# Substitutions in a nanobody against a DUF6898 protein

The target was a bacterial DUF6898 domain-containing protein.

Target sequence: MTDNPLKNREVIIEFQQIGTIVRVSAMDVKTLTEAIIQGPANTPKPILERNALKKLEYTLKKKGIIPA

Starting nanobody, numbered sequentially along the chain: QVQLVESGGGLVQPGGSLRLSCAASGFTSSPFIITTMGWFRQAPGQGLEAVAAILSIRGTPYYADSVKGRFTISRDNSKNTLYLQMNSLRAEDTAVYYCAASVIDLGLGDDTEMYWGQGTLVTVSS

The two are predicted to dock like this:
């Protein structure tokens, strides 16, 4: 019964390819909390995005900004 | 240890301009990286509001709708200093402005910690 904890939050996502690696940032606008992941450059963007959002969710929960 | 020091606040008339600065220090001997820097503000009797930020990877600026077109955020990485140019100031911009920075410990991977300055007061009044 876990709701989507990010569903009503504005999040900005950036991608940067560095050779064979892509860095992805997801930032929660309200708190400026940022999560960063890396993955192979040949990874589909939806997968990279999903992983970055999952890490942001974890980070927001760990910091007490959203409920665990 | 990271420290953030704001400056540039003061009293200004409506329509005026101010430039806020935020100097970051204390990370030169460490594997830490400052990622996102930004500004929050708190008006009397209200909660904190994110005003503007520069994102870590591409340096993309973010602005709250209430300040778009009037405020410009910038960062001088050679000085580890964040700036907020505030133009066309209005009475509702009156607040304490706080600098904030996200810091990553490169040796431990992926956790970020947020550091805050002490705040600088901006008063916009006739």
């Amino acid at each position: 019964m876990t709701d989507n904890p990010l569903k009503n939050r504005e999040v900005i996502i950036e991608f940067q390819q560095i050779g064979t690696i892509v860095r992805v940032s997801a930032m929660d606008v309200k708190t400026l909390t940022e999560a960063i992941i890396q993955g192979p450059a040949n990874t589909p963007k939806p997968i990279l995005e999903r992983n970055a959002l999952k890490k942001l969710e974890y980070t927001l929960k760990k910091k007490g900004i959203i409920p665990a | 240890q990271v420290q953030l020091v704001e400056s540039g606040g003061g009293l200004v008339q409506p329509g005026g301009s101010l430039r806020l600065s935020c100097a970051a220090s204390g990370f030169t001997s460490s594997p830490f990286i400052i990622t996102t820097m930004g500004w929050f503000r708190q008006a009397p009797g209200q909660g904190l509001e994110a005003v503007a930020a520069i994102l870590s990877i591409r340096g993309t600026p973010y602005y709250a709708d209430s300040v778009k077109g009037r405020f410009t955020i910038s960062r001088d990485n050679s000085k580890n200093t964040l700036y907020l140019q505030m133009n066309s100031l209005r009475a509702e911009d009156t607040a304490v402005y706080y600098c904030a920075a996200s810091v990553i410990d490169l040796g431990l991977g992926d956790d970020t910690e947020m550091y805050w300055g002490q705040g600088t007061l901006v008063t916009v009044s006739s």

All structures and effects here came from comparing computed models, not from measurements.

## 1. L55F and I57N

The first mutant, L55F with I57N in CDR2, was predicted to impair binding. It added an aromatic ring and made a hydrophobic position polar, but neither it nor the starting template could be placed reliably on the target, so contacts offered no explanation.

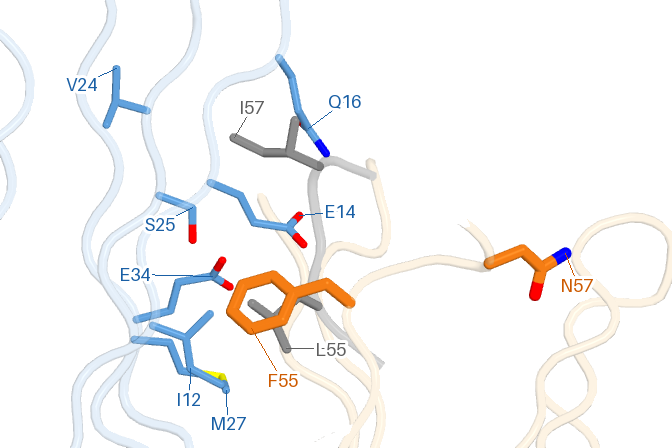
L55F and I57N near target I12, E14, Q16 and M27, with old side chains gray, new ones orange and target residues blue. Dashes in these pictures mark polar contacts in a single prediction; the discussion ignores those that don't recur across predictions.

## 2. T36Q and L55H

Combining T36Q in CDR1 with L55H in CDR2 was expected to hurt. Glutamine lengthened a polar side chain and histidine replaced an aliphatic one with a polar ring. The binding geometry remained uncertain.

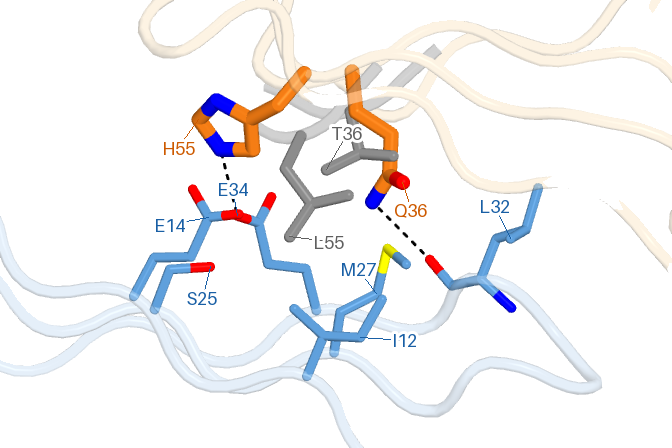
T36Q and L55H near target I12, M27, L32 and E34.

## 3. T35Y and L55Y

Two tyrosines, T35Y in CDR1 and L55Y in CDR2, were predicted to be deleterious. Both added bulk, though without a dependable complex the loss could not be traced to crowding.

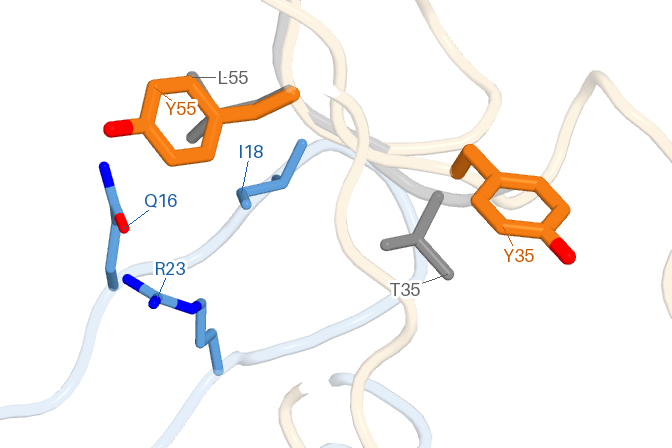
T35Y and L55Y near target Q16, I18 and R23, with the old binder overlaid on the new pose.

## 4. E113Q and M114Y

The CDR3 pair E113Q and M114Y was predicted to be roughly neutral. Removing a negative charge and adding a ring left the placement unresolved, and the template was kept.

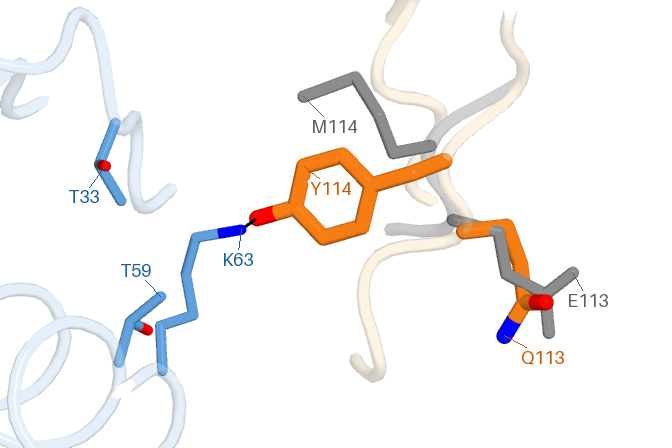
E113Q and M114Y near target T33, T59 and K63, with the old binder overlaid on the new pose.

## 5. G38A and T60I

G38A in CDR1 and T60I in CDR2 were together expected to hurt. Alanine restricts the backbone more than glycine, and isoleucine lacks threonine's hydroxyl, but there were no trustworthy contacts to show whether either mattered.

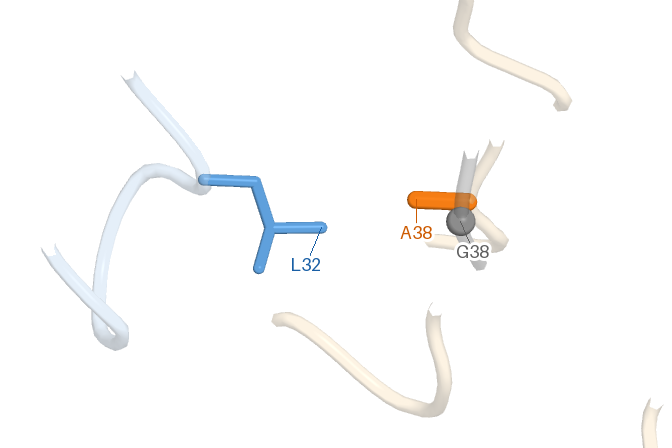
G38A beside target L32.

## 6. I57E and R58K

Changing two CDR2 neighbors, I57E and R58K, was predicted to impair binding. An acid replaced a hydrophobic residue, while position 58 stayed positive. The docking was again too uncertain to interpret, and the starting sequence remained the template.

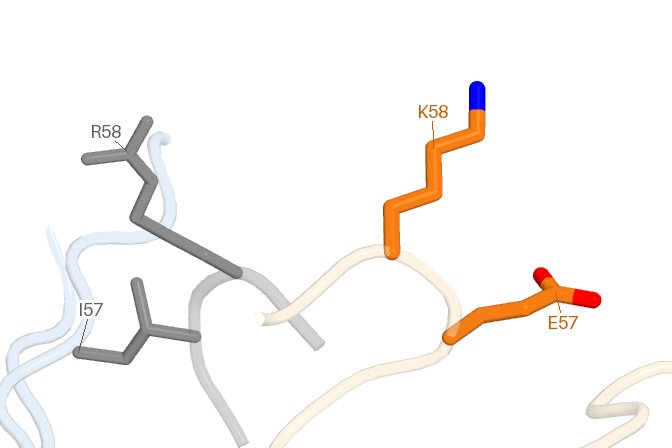
I57E and R58K, with the old binder overlaid on the new pose and no target residue close enough to draw.

## 7. I57L and T112D

I57L in CDR2 with T112D in CDR3 was predicted to improve binding, and this mutant became the template. The nanobody now had a well-defined position. Its L57 lay against target E14, Q16, R23, V24 and S25, all in strands, and made backbone hydrogen bonds with E14 and Q16. Its D112 touched target T33 and formed a salt bridge and a backbone hydrogen bond with K63, in a target helix.

Leucine branches farther from the backbone than isoleucine and may have fitted the strand surface better, while aspartate complemented the lysine's charge. Either or both could have produced the gain.

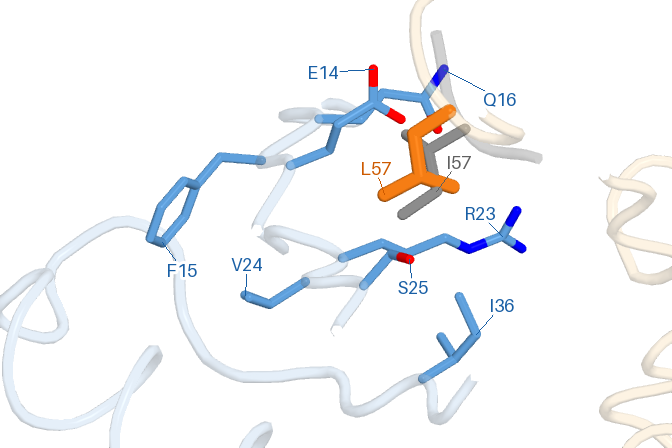
I57L among target E14, Q16, R23, V24 and S25.

## 8. R58N and S102K

Against this new template, R58N in CDR2 plus S102K in CDR3 was expected to hurt. Binder R58 had packed against target E14 and made a backbone hydrogen bond with it; N58 bonded to the backbone of target F15 instead. Binder S102 had hydrogen-bonded to the backbone of target L32, whereas K102 touched T33 and sat near the target's K63, suggesting charge repulsion.

The binder also lost L57's backbone bond with target E14 and D111's salt bridge with target K62.

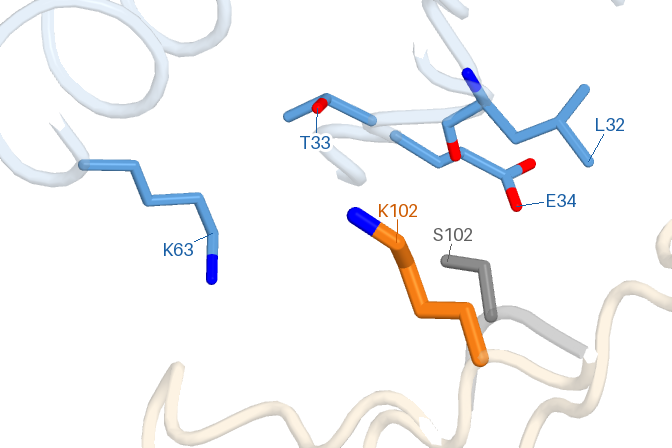
S102K near target L32, T33, E34 and K63.

## 9. S56F and D112L

The mutant carrying S56F in CDR2 and D112L in CDR3 was predicted to be deleterious. In the template, S56 hydrogen-bonded to target E34 and D112 paired with target K63. Hydrophobic side chains can do neither, which may explain why the mutant no longer docked convincingly.

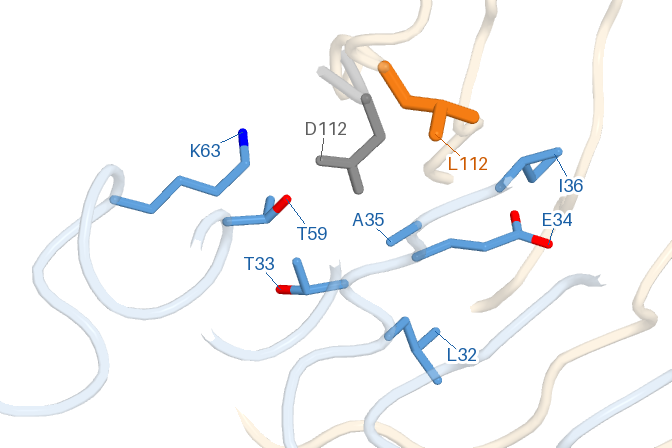
D112L near target T33, T59 and K63.

## 10. T36S and L55P

T36S in CDR1 and L55P in CDR2 were jointly expected to help, and both were carried forward. Binder S36 kept threonine's hydrogen bond to target E34 and added packing against M27 and L32. Binder P55 covered the same target residues as leucine: I12, E14 and M27.

Nearby, new backbone hydrogen bonds joined binder S56 to target E34, and binder G59 and T60 to target E14. Proline's constrained backbone may have shaped CDR2 for these bonds, though it was not tested alone. In exchange, binder P31, I34 and F40 lost contacts with target R23, I36 and T31, respectively.

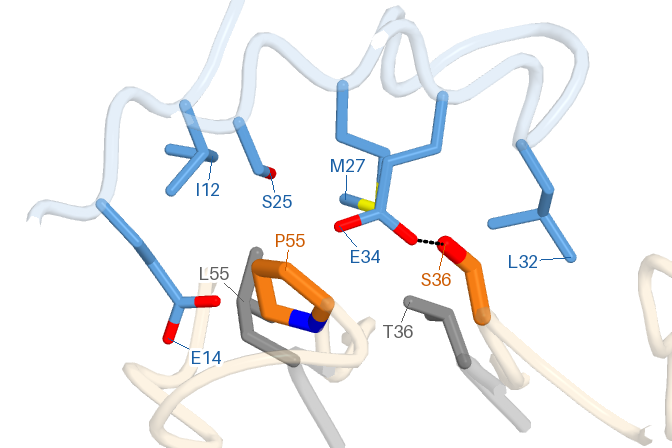
T36S and L55P among target I12, E14, M27, L32 and E34.

## 11. P55S and G59N

Within CDR2, P55S with G59N was predicted to impair binding severely. Serine traded proline's packing on target I12, E14 and M27 for a hydrogen bond to E14. Binder N59 lost glycine's backbone bond with target E14 and found no lasting partner, and the backbone bond between binder S56 and target E34 also disappeared. Proline and glycine both have unusual backbone preferences, so replacing them plausibly disturbed the loop.

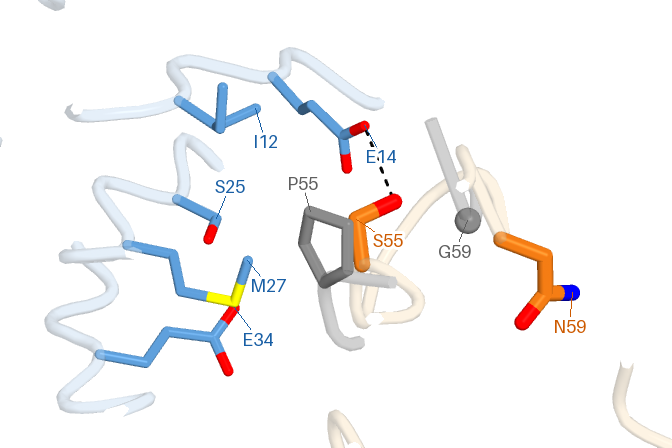
P55S and G59N near target I12, E14, M27 and E34.

## 12. L57Y and A101V

L57Y in CDR2 with A101V in CDR3 was expected to hurt badly. In the template, L57 nestled against the target's strands, while A101 only grazed target L32. The larger replacements may not have fitted, but the mutant's placement was too uncertain to tell.

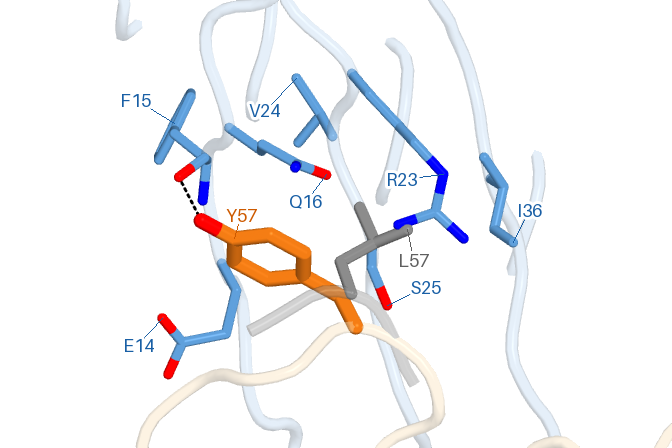
L57Y among target E14, Q16, R23 and S25.

## 13. P55I and L57I

Two isoleucines in CDR2, P55I and L57I, were predicted to be strongly deleterious. Binder I55 still reached target I12, E14 and M27, but I57 lost leucine's packing on E14 and V24 and its backbone bond with E14. Binder S56 lost its backbone bond with target E34, and binder S36 its packing on target M27 and L32.

New packing by binder I34, F40 and A50 did not compensate. Loop shape seemed to matter more here than hydrophobicity alone.

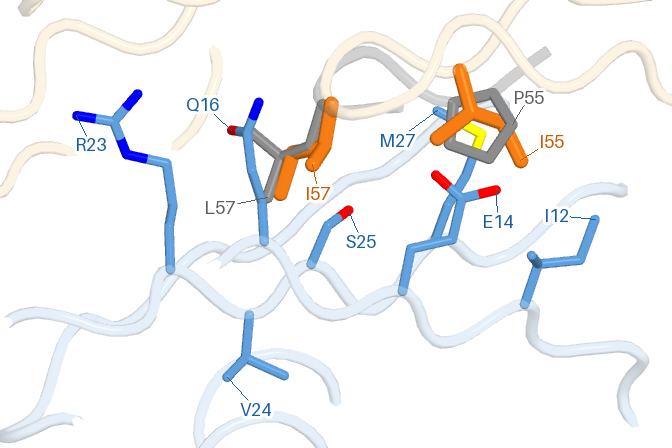
P55I and L57I among target I12, E14, Q16, V24 and M27.

## 14. L57F and S102K

Pairing L57F in CDR2 with S102K in CDR3 was predicted to impair binding. Phenylalanine kept much of leucine's footprint but lost target V24 and the backbone bond with E14. Lysine retained serine's contact with target L32 and added T33, yet again placed a positive charge near target K63. Binder S36 also lost its hydrogen bond to target E34. Poorer fit and repulsion could both have contributed.

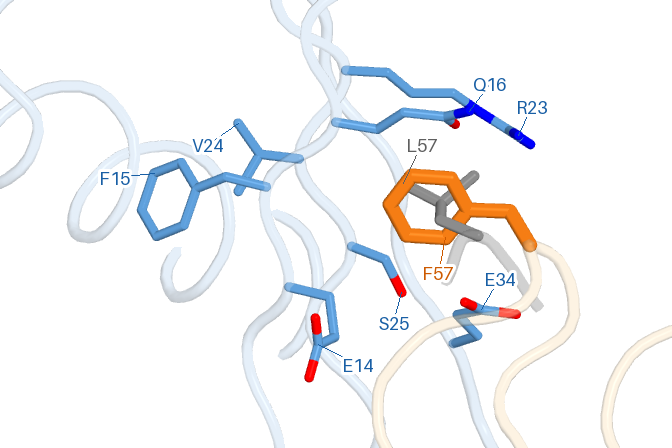
L57F among target E14, Q16, R23, V24 and S25.

## 15. P55Y and S102F

P55Y in CDR2 and S102F in CDR3 were together expected to hurt greatly. The template's P55 had rested on target I12, E14 and M27, and its S102 on L32; the mutant had no reliable binding mode. Losing proline was a plausible cause, given mutants 11 and 13, but phenylalanine's share was unknown.

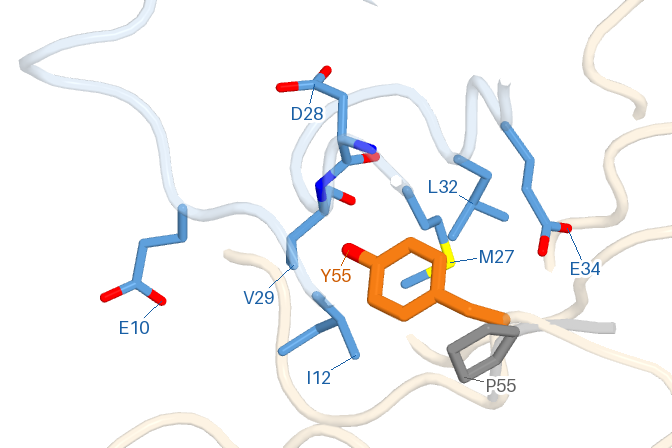
P55Y near target I12, M27 and V29, with the mutant overlaid on the template's pose.

## 16. I34F and S102Y

I34F in CDR1 with S102Y in CDR3 was predicted to improve binding substantially, and both were kept. Binder I34 had lacked a consistent partner, whereas F34 packed against target R23 and I36. Binder Y102 extended serine's contact with target L32 across T33, E34 and K63. Unlike lysine, tyrosine can lie alongside that target lysine without charge repulsion.

Binder I104 gained packing on target E34 and I36, and binder L106 on I36. The broader contact apparently outweighed binder S36 losing its packing on target M27 and L32 and its bond to E34, although neither aromatic substitution could be credited alone.

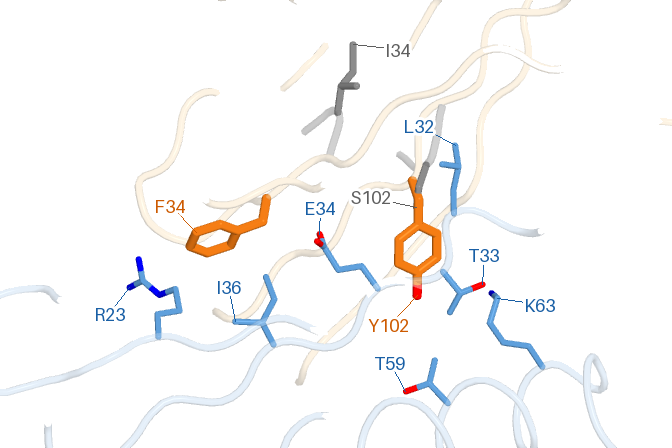
I34F and S102Y among target R23, L32, T33, E34, I36 and K63.

## The resulting design and what this target favors

Mutant 16 was the best design, predicted to bind far better than the start and with a confidently modelled interface. It carried I34F, T36S, L55P, I57L, S102Y and T112D.

Final sequence: QVQLVESGGGLVQPGGSLRLSCAASGFTSSPFIFTSMGWFRQAPGQGLEAVAAIPSLRGTPYYADSVKGRFTISRDNSKNTLYLQMNSLRAEDTAVYYCAAYVIDLGLGDDDEMYWGQGTLVTVSS

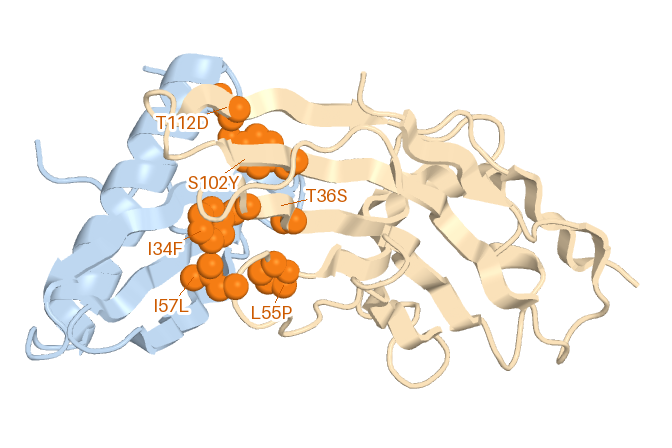
The final complex, with the target pale blue, the binder pale orange and side chains that differ from the start as orange spheres.

Because substitutions came in pairs, preferences at single positions are inferences. In CDR2, the predictions favored proline at 55 over target I12 and M27, and leucine at 57 against target Q16 and R23 to S25. They also favored a loop shape that let binder residues 57 to 60, including G59, make backbone hydrogen bonds with target E14 while binder S56 bonded to target E34.

Elsewhere, they favored aromatic residues at binder 34 and 102, covering target R23, I36 and L32 to E34, supported by the binder's hydrophobic I104 and L106 and a small polar residue at 36. Acidic side chains suited the target's helical lysines, with binder D110 pairing with K55 and binder D112 with K63.

The predictions disfavored mutants that replaced the binder's P55, put aromatic, polar or beta-branched residues at 57, placed lysine at 102 beside target K63, or made binder positions 56 and 112 hydrophobic.